Nanobody changes against a bacterial SCP2 domain-containing protein

The surface that this nanobody covers on its target, a bacterial SCP2 domain-containing protein, is largely helical, with a strand running alongside. It combines acidic side chains with a nonpolar patch of phenylalanine and alanines. All structures and binding outcomes described here are predicted by computer, and none has been measured.

Target sequence: MKLSFLLFVLFLKLSRAARTHTAFKNYIGTVQLRILIKTADNRWGRVFIFDQGRVLSKSGADHPFDAALVWSDPNTAFKVMLAGTDEATFAAAAGGKVKVEGMAYYIQWFNDAVKLIM

Starting nanobody (VHH) sequence: EVQLVESGGGLVQPGGSLRLSCAASGRTFGVLMIGWFRQAPGKGRELVASIQNFSGYTYYPDSVEGRFTISRDNAKRMVYLQMNSLRAEDTAVYYCAASAISPSQYLEVYWGQGTQVTVSS

A model of the two together, with the target as the first chain:
């Protein structure tokens, strides 16, 4: 529940930035990329779709992706993503509570995109 | 792969100081963060210092802020933890850790073997 709301708010911010934020617009360019954030049990998730300057999304974990950020549970995902810091992510990865599927470069790209609008 | 070896642990009196060293070897590309974790008996590992590999930005939790300092020497591939004003609750095994992106794996954390720090009268 809390994770789903956080991911939806993140989508709204990214979608707004794609229309109004010059640095973000320049950064995402014309990239075509699908970034899935989900829980390991597949109960919770959202795919973020970058499509030639637009940001779209769909709720749920069952979507095609180029890279996925996979959290052990929704409470950990919520806490770490709400903190929004590299050290919180590092601690979560060290504890085995987050991993990446697919091309990890795309997760780093997505994190950098998010940092531009924070 | 990334190999990490800690050194510098030992027995120290309360209020004392100790400097831990972490020697890194192996792969250098893809490394994102380097940090120190500690694990006291019966507890989980907690992050006590980290440094971002590209920016040099450092982070400390409140429990050690102002007492611990992480630093590095890139030419020697060393990371250090200076621990000052040590207290009994700082007694733990201290681990050096690095997060990195592997070409065939995603995000991984590499660990050293740990070094014991004991703060006792």
């Amino acid at each position: 529940m809390k994770l789903s709301f956080l991911l939806f708010v993140l989508f709204l911010k990214l979608s707004r930035a794609a229309r109004t934020h010059t640095a973000f617009k320049n950064y995402i360019g014309t990239v075509q990329l699908r970034i899935l954030i989900k829980t390991a049990d597949n109960r919770w998730g959202r795919v973020f779709i970058f499509d030639q300057g637009r940001v779209l999304s769909k709720s749920g974990a069952d979507h095609p992706f180029d890279a996925a950020l996979v959290w052990s549970d929704p409470n950990t995902a919520f806490k770490v993503m709400l903190a929004g810091t590299d050290e919180a992510t590092f601690a979560a990865a060290a504890g085995g509570k987050v991993k990446v599927e697919g091309m990890a470069y795309y997760i780093q790209w997505f994190n950098d995109a998010v940092k531009l609008i924070m | 792969e990334v190999q990490l070896v800690e050194s510098g642990g030992g027995l120290v009196q309360p209020g004392g100081s100790l400097r831990l060293s972490c020697a890194a070897s192996g792969r250098t590309f893809g490394v994102l963060m380097i940090g120190w974790f500690r694990q006291a008996p019966g507890k989980g590992r907690e992050l006590v210092a980290s440094i971002q590999n590209f920016s040099g930005y450092t982070y400390y939790p409140d429990s050690v802020e102002g007492r611990f300092t992480i630093s590095r020497d890139n030419a020697k591939r060393m990371v250090y933890l200076q621990m000052n004003s040590l207290r009994a609750e700082d007694t733990a095994v201290y681990y050096c850790a690095a997060s990195a992106i592997s070409p065939s794996q995603y995000l991984e954390v590499y660990w050293g073997q740990g070094t014991q720090v004991t703060v006792s009268s």

Numbering runs sequentially along each chain and follows no antibody scheme. In the starting model, target F90 is surrounded by binder M33 in CDR1, S50 in CDR2, S99 in CDR3 and the framework residues F37 and L47. Binder Q52 and Y59 meet the acidic target residues D86 and E87, respectively, while CDR3 reaches target A93, A94 and A104. Each mutant is made from the running best and compared with it, beginning with the starting design.

Introduced into the binder, Y106I gives a lower predicted affinity. The original tyrosine, in CDR3, only grazes target V100, G102 and A104, yet with isoleucine the binder cannot be placed reliably. Such light contacts do not explain the loss, though a side chain that branches near the backbone may alter the shape of the loop.

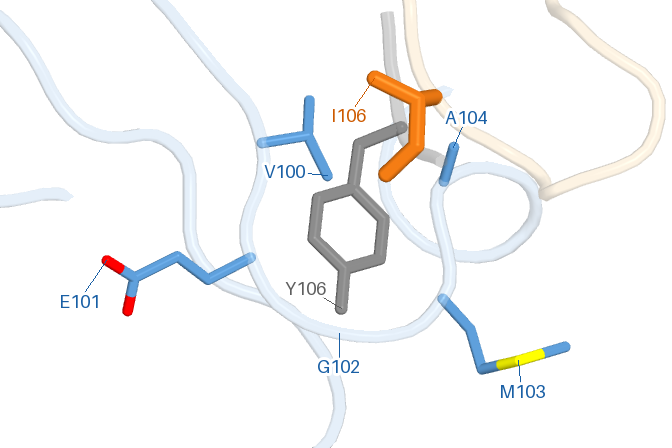
Y106I beside target V100, G102 and A104, with the old side chain in gray, the new one in orange and target residues in blue. Each close-up shows one of several predicted models, with close polar atoms joined by dashes; some don't hold up in repeat predictions, and the text doesn't count them.

Incorporating G35L is expected to reduce affinity. This CDR1 glycine lies just within reach of target F90, and the leucine mutant has no dependable bound arrangement. Glycine has no side chain, so a leucine here plausibly takes up room needed by the target's ring or by neighboring binder residues.

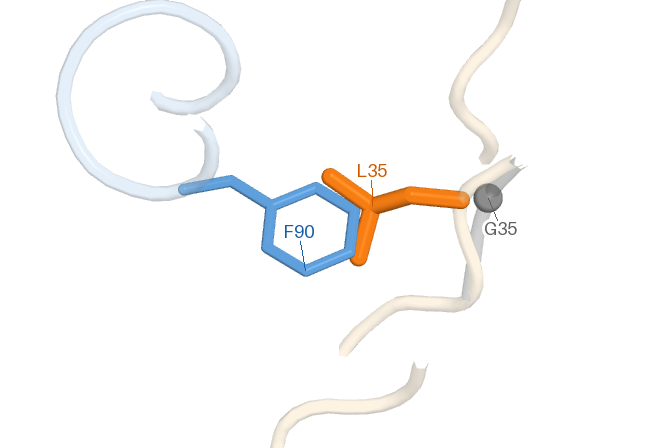
G35L near target F90, with the mutant laid onto the earlier design's pose.

The M33Y mutant underperforms the running best in predicted binding. Methionine in CDR1 rests against target D86, E87 and F90, whereas the contacts of the tyrosine are uncertain. A flexible chain may follow this border between acidic and aromatic residues more easily than a rigid ring can.

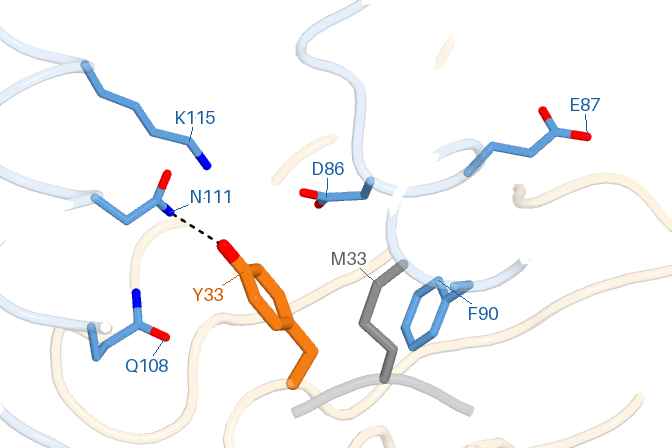
M33Y with target D86, E87, F90, Q108, N111 and K115.

Of the running best and the L107G mutant, the better predicted binder is the running best. The CDR3 leucine lies against target A93, and with glycine no convincing complex emerges. The change both removes a nonpolar side chain and loosens the backbone, either of which could account for the result.

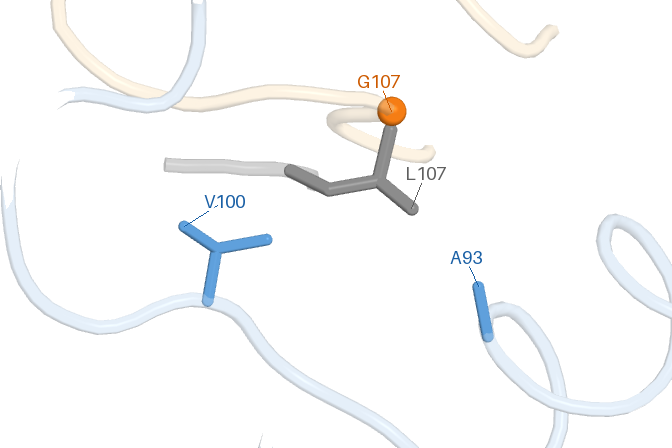
L107G with target A93 and V100.

Under L107A, modelled binding to the target is worse. Alanine restrains the backbone more than glycine does, but the binder's placement is again unresolved. This suggests that flexibility is not the whole problem, and that a methyl group is too small to replace leucine against target A93.

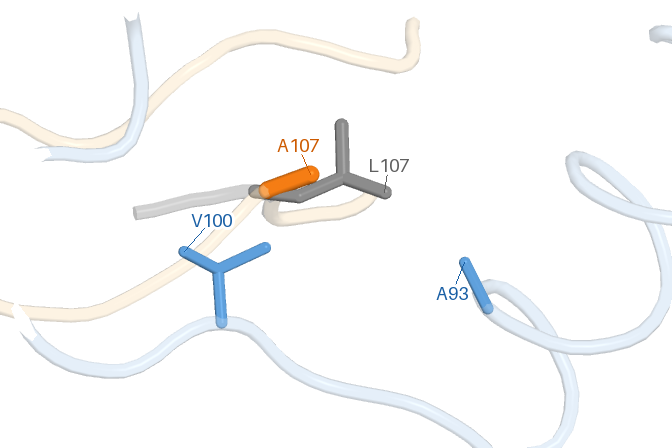
L107A with target A93 and V100.

Placed in CDR3, Y106L compromises the computed affinity. The tyrosine's glancing contacts with target V100, G102 and A104 give way to an uncertain fit. Leucine branches farther from the backbone than isoleucine and also loses, so the trouble may lie in the aliphatic character that they share.

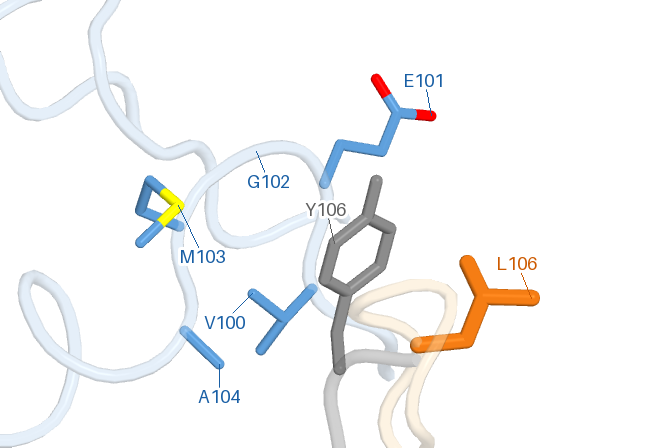
Y106L beside the target stretch from V100 to A104.

Making the V109F change is predicted to weaken binding. This CDR3 valine sits on target A93 and A94, and the phenylalanine mutant cannot be positioned with confidence. Alanines let a partner approach a helix closely, so a large ring may hold the two surfaces apart.

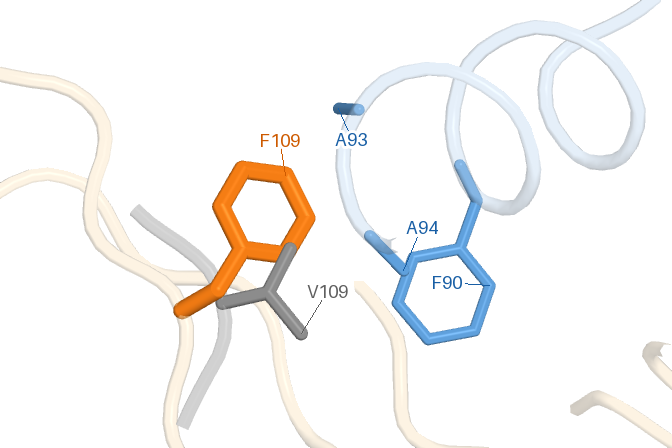
V109F with target F90, A93 and A94.

M33A falls behind the running best in computed binding. It removes most of the CDR1 side chain that spans target D86, E87 and F90, and leaves no well-defined complex. Taken with the tyrosine result, this suggests that the position needs both reach and pliability.

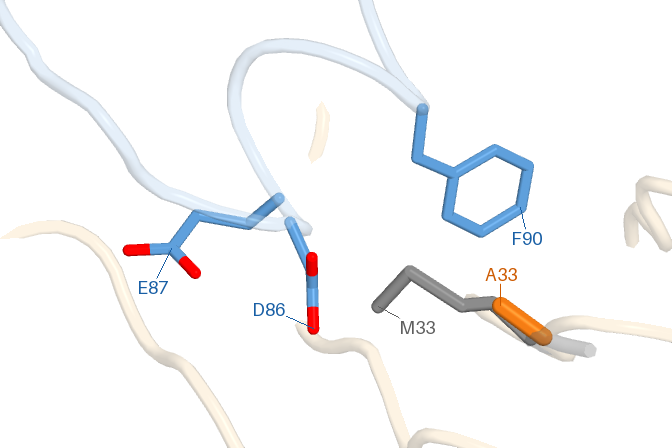
M33A with target D86, E87 and F90.

Between the running best and the A97L mutant, the prediction favors the running best. Binder A97, at the base of CDR3, makes only marginal contact with target F90. Leucine might seem able to close that gap, but the mutant has no reliable docking position, perhaps because the space is too tight for a branched chain.

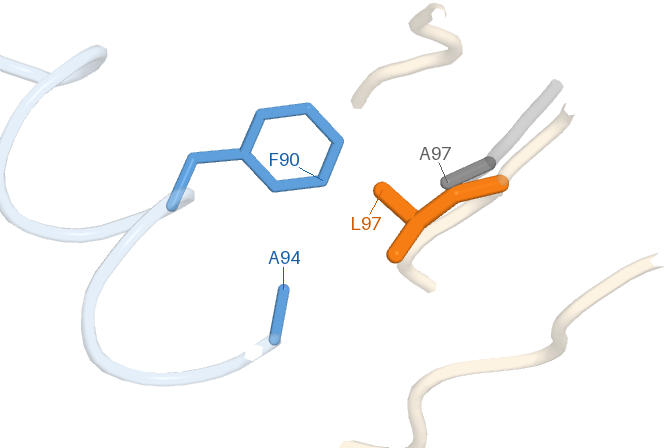
A97L with target F90 and A94.

With Y59V, binding is expected to be poorer. The CDR2 tyrosine lies along target E87, while the valine mutant's interface is unsettled. Valine is much shorter and has no hydroxyl, which probably makes it a poor neighbor for a glutamate.

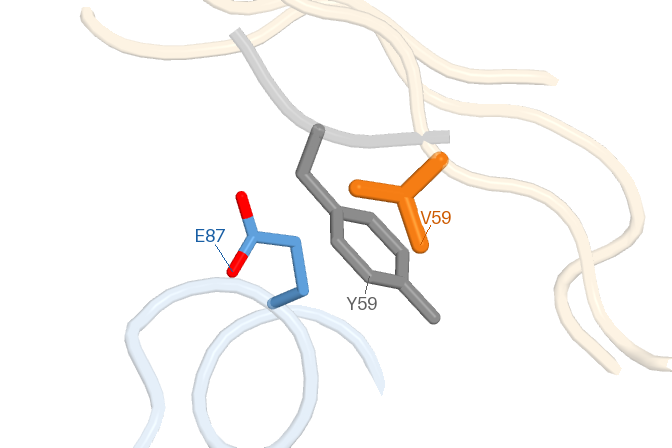
Y59V with target E87.

Built into the binder, L107T lowers the modelled affinity. No trustworthy arrangement replaces the one in which leucine meets target A93. Threonine has more bulk than alanine but brings a hydroxyl, so the result is consistent with a need for nonpolar bulk at this point in CDR3.

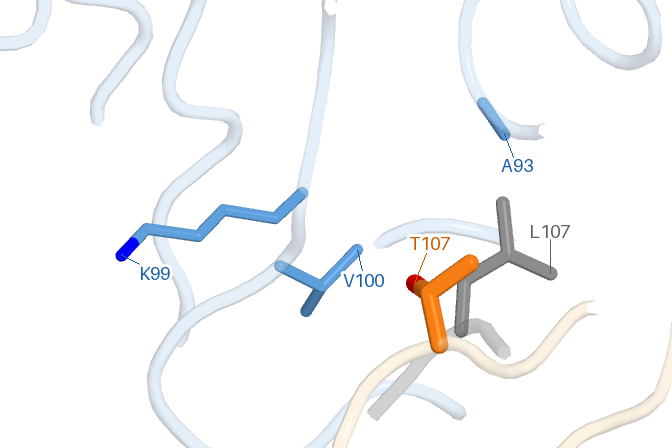
L107T with target A93, K99 and V100.

Incorporating S50Q is predicted to cost affinity. The small CDR2 serine sits against target F90, and where the glutamine mutant would bind is unclear. Both side chains are polar, so the likelier cause is extra length in a crowded part of the interface.

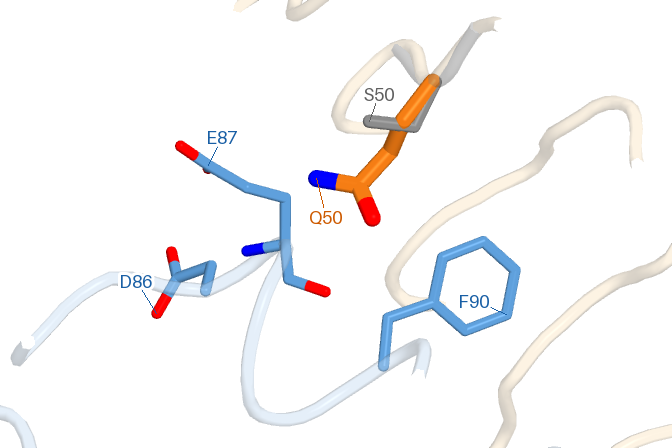
S50Q near target D86, E87 and F90, with the mutant laid onto the earlier design's pose.

The Y106N mutant outperforms the running best in predicted binding and takes its place. Where tyrosine brushes target V100, G102 and A104, asparagine brushes only V100, so direct contacts do not explain the gain. A small polar residue may suit the CDR3 conformation, or its exposure to water, better than tyrosine, isoleucine or leucine. Y106N is carried forward.

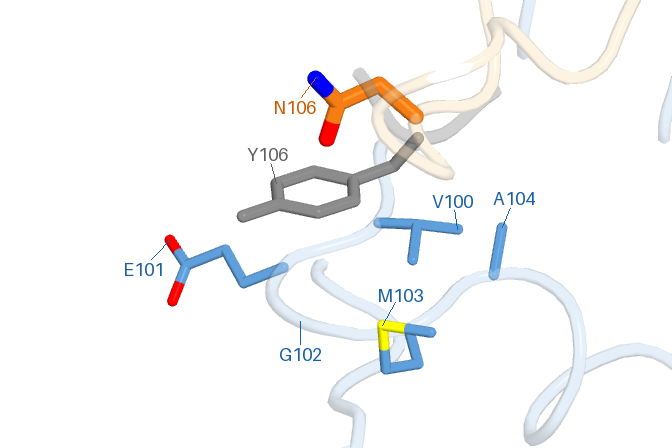
Y106N beside the target stretch from V100 to A104.

Of the running best and its S99I mutant, the better predicted binder is the mutant. Serine at this CDR3 position meets only target F90, whereas isoleucine covers T89, F90 and A93, plausibly burying more of the helix's nonpolar face. The binder also shifts on the target. Binder L32 gains contact with target Q108, binder M33 with target T89, and binder L47 with target D86. In exchange, L47 leaves target F90, and binder F37 leaves target A91 and A94. The benefit may therefore come from the new seating as well as from the side chain itself. The running best now carries Y106N+S99I.

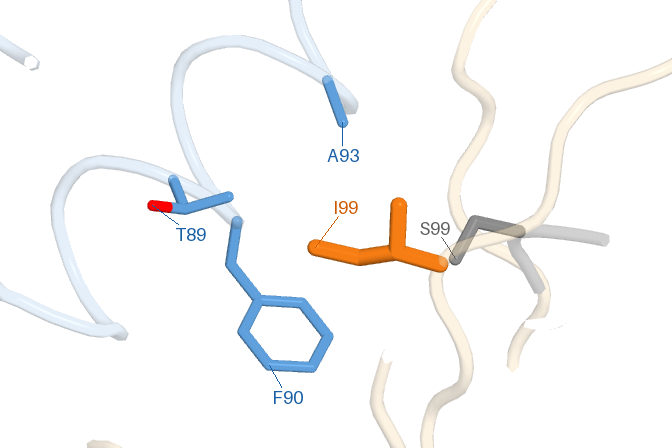
S99I with target T89, F90 and A93.

Under F54L, predicted binding is about the same. In the running best, this CDR2 phenylalanine leans on target D112. Leucine keeps that contact and adds target Y105 and Q108, while binder Y59 picks up target D86. The wider reach brings no clear advantage, which suggests that either nonpolar side chain serves here. The running best keeps F54.

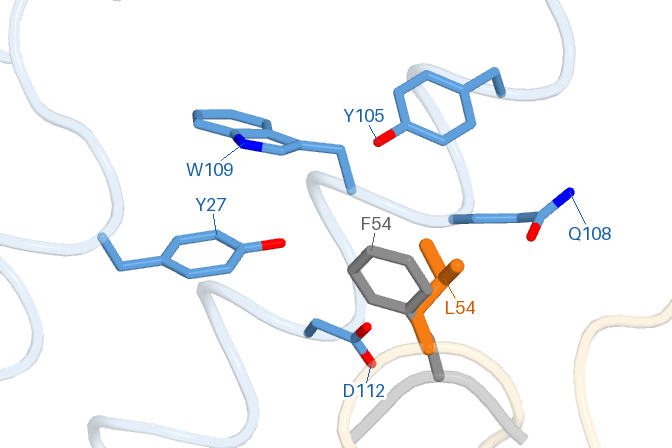
F54L with target Y27, Y105, Q108, W109 and D112.

Introduced into CDR3, Q105G leaves the computed affinity roughly unchanged. The glutamine residue forms a main-chain hydrogen bond with target V100, and its side chain also rests on V100 and bonds to that residue's backbone. Glycine retains only the bond between the main chains. That bond may be the part that matters, since losing the side chain has little effect. The change is not carried forward.

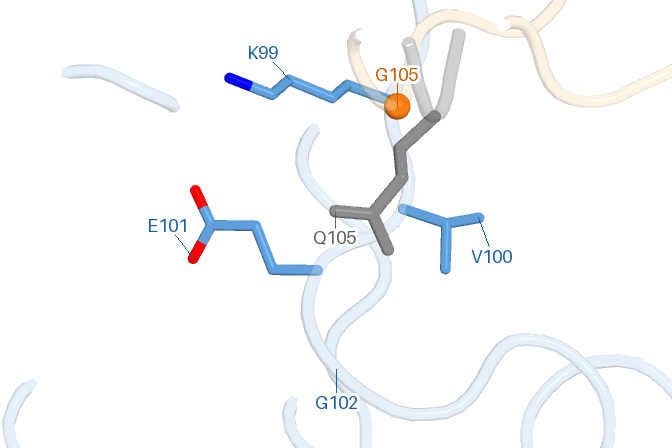
Q105G with target K99, V100, E101 and G102.

Incorporating L107V is expected to boost affinity. The leucine, which meets target A93 in the starting design, now lies against target V98 and shares a backbone hydrogen bond with it. Valine preserves both interactions and also contacts target K99. Its preference for an extended backbone may help CDR3 lie along the target strand, and it supplies nonpolar bulk that glycine, alanine and threonine lack. Those three were tried in the starting design, however, so the comparison is indirect. L107V is kept.

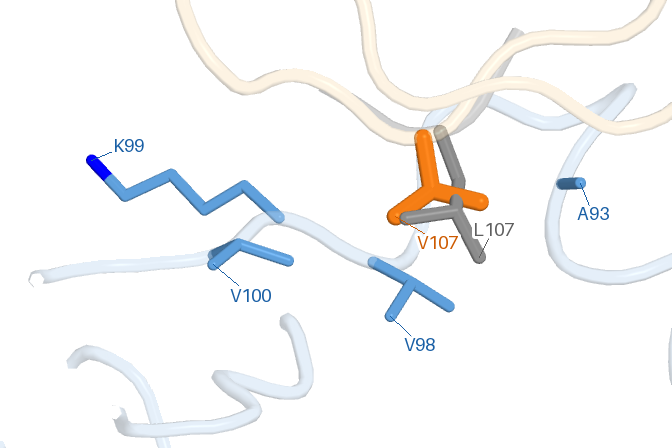
L107V with target A93, V98, K99 and V100.

The best design overall is S99I+Y106N+L107V, with all its changes in CDR3. It is predicted to bind far better than the starting design, and its modelled interface is of moderate confidence.

Final sequence: EVQLVESGGGLVQPGGSLRLSCAASGRTFGVLMIGWFRQAPGKGRELVASIQNFSGYTYYPDSVEGRFTISRDNAKRMVYLQMNSLRAEDTAVYYCAAIAISPSQNVEVYWGQGTQVTVSS

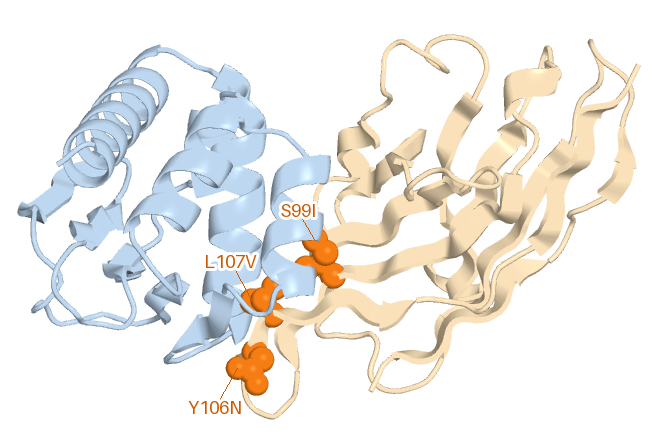
The whole final complex, with the target in pale blue, the binder in pale orange and the side chains of S99I, Y106N and L107V as orange spheres.

The predictions favor a binder that fits closely around target F90 and the neighboring T89, A93 and A94. Binder M33, F37, A97, I99 and V109 cover this patch in the final model. The preferred side chains are a long, flexible one at 33, a branched nonpolar one at 99 and a compact one at 109. Along the target strand, the models favor backbone hydrogen bonds from binder 105 and 107 to target V100 and V98, with valine at 107 and a small polar asparagine at 106. The side chain at 105 appears dispensable.

Around these contacts, the final model pairs polar groups: binder S50 bonds to target D86, binder Y59 to target E87, and binder Q52 to target N111, though Q52 was never varied. Binder position 54, near target D112, accepts phenylalanine or leucine. Judging from changes to the starting design, the predictions argue against extra bulk at binder 35, 50, 97 and 109, tyrosine or alanine at 33, valine at 59, leucine or isoleucine at 106, and very small or polar residues at 107.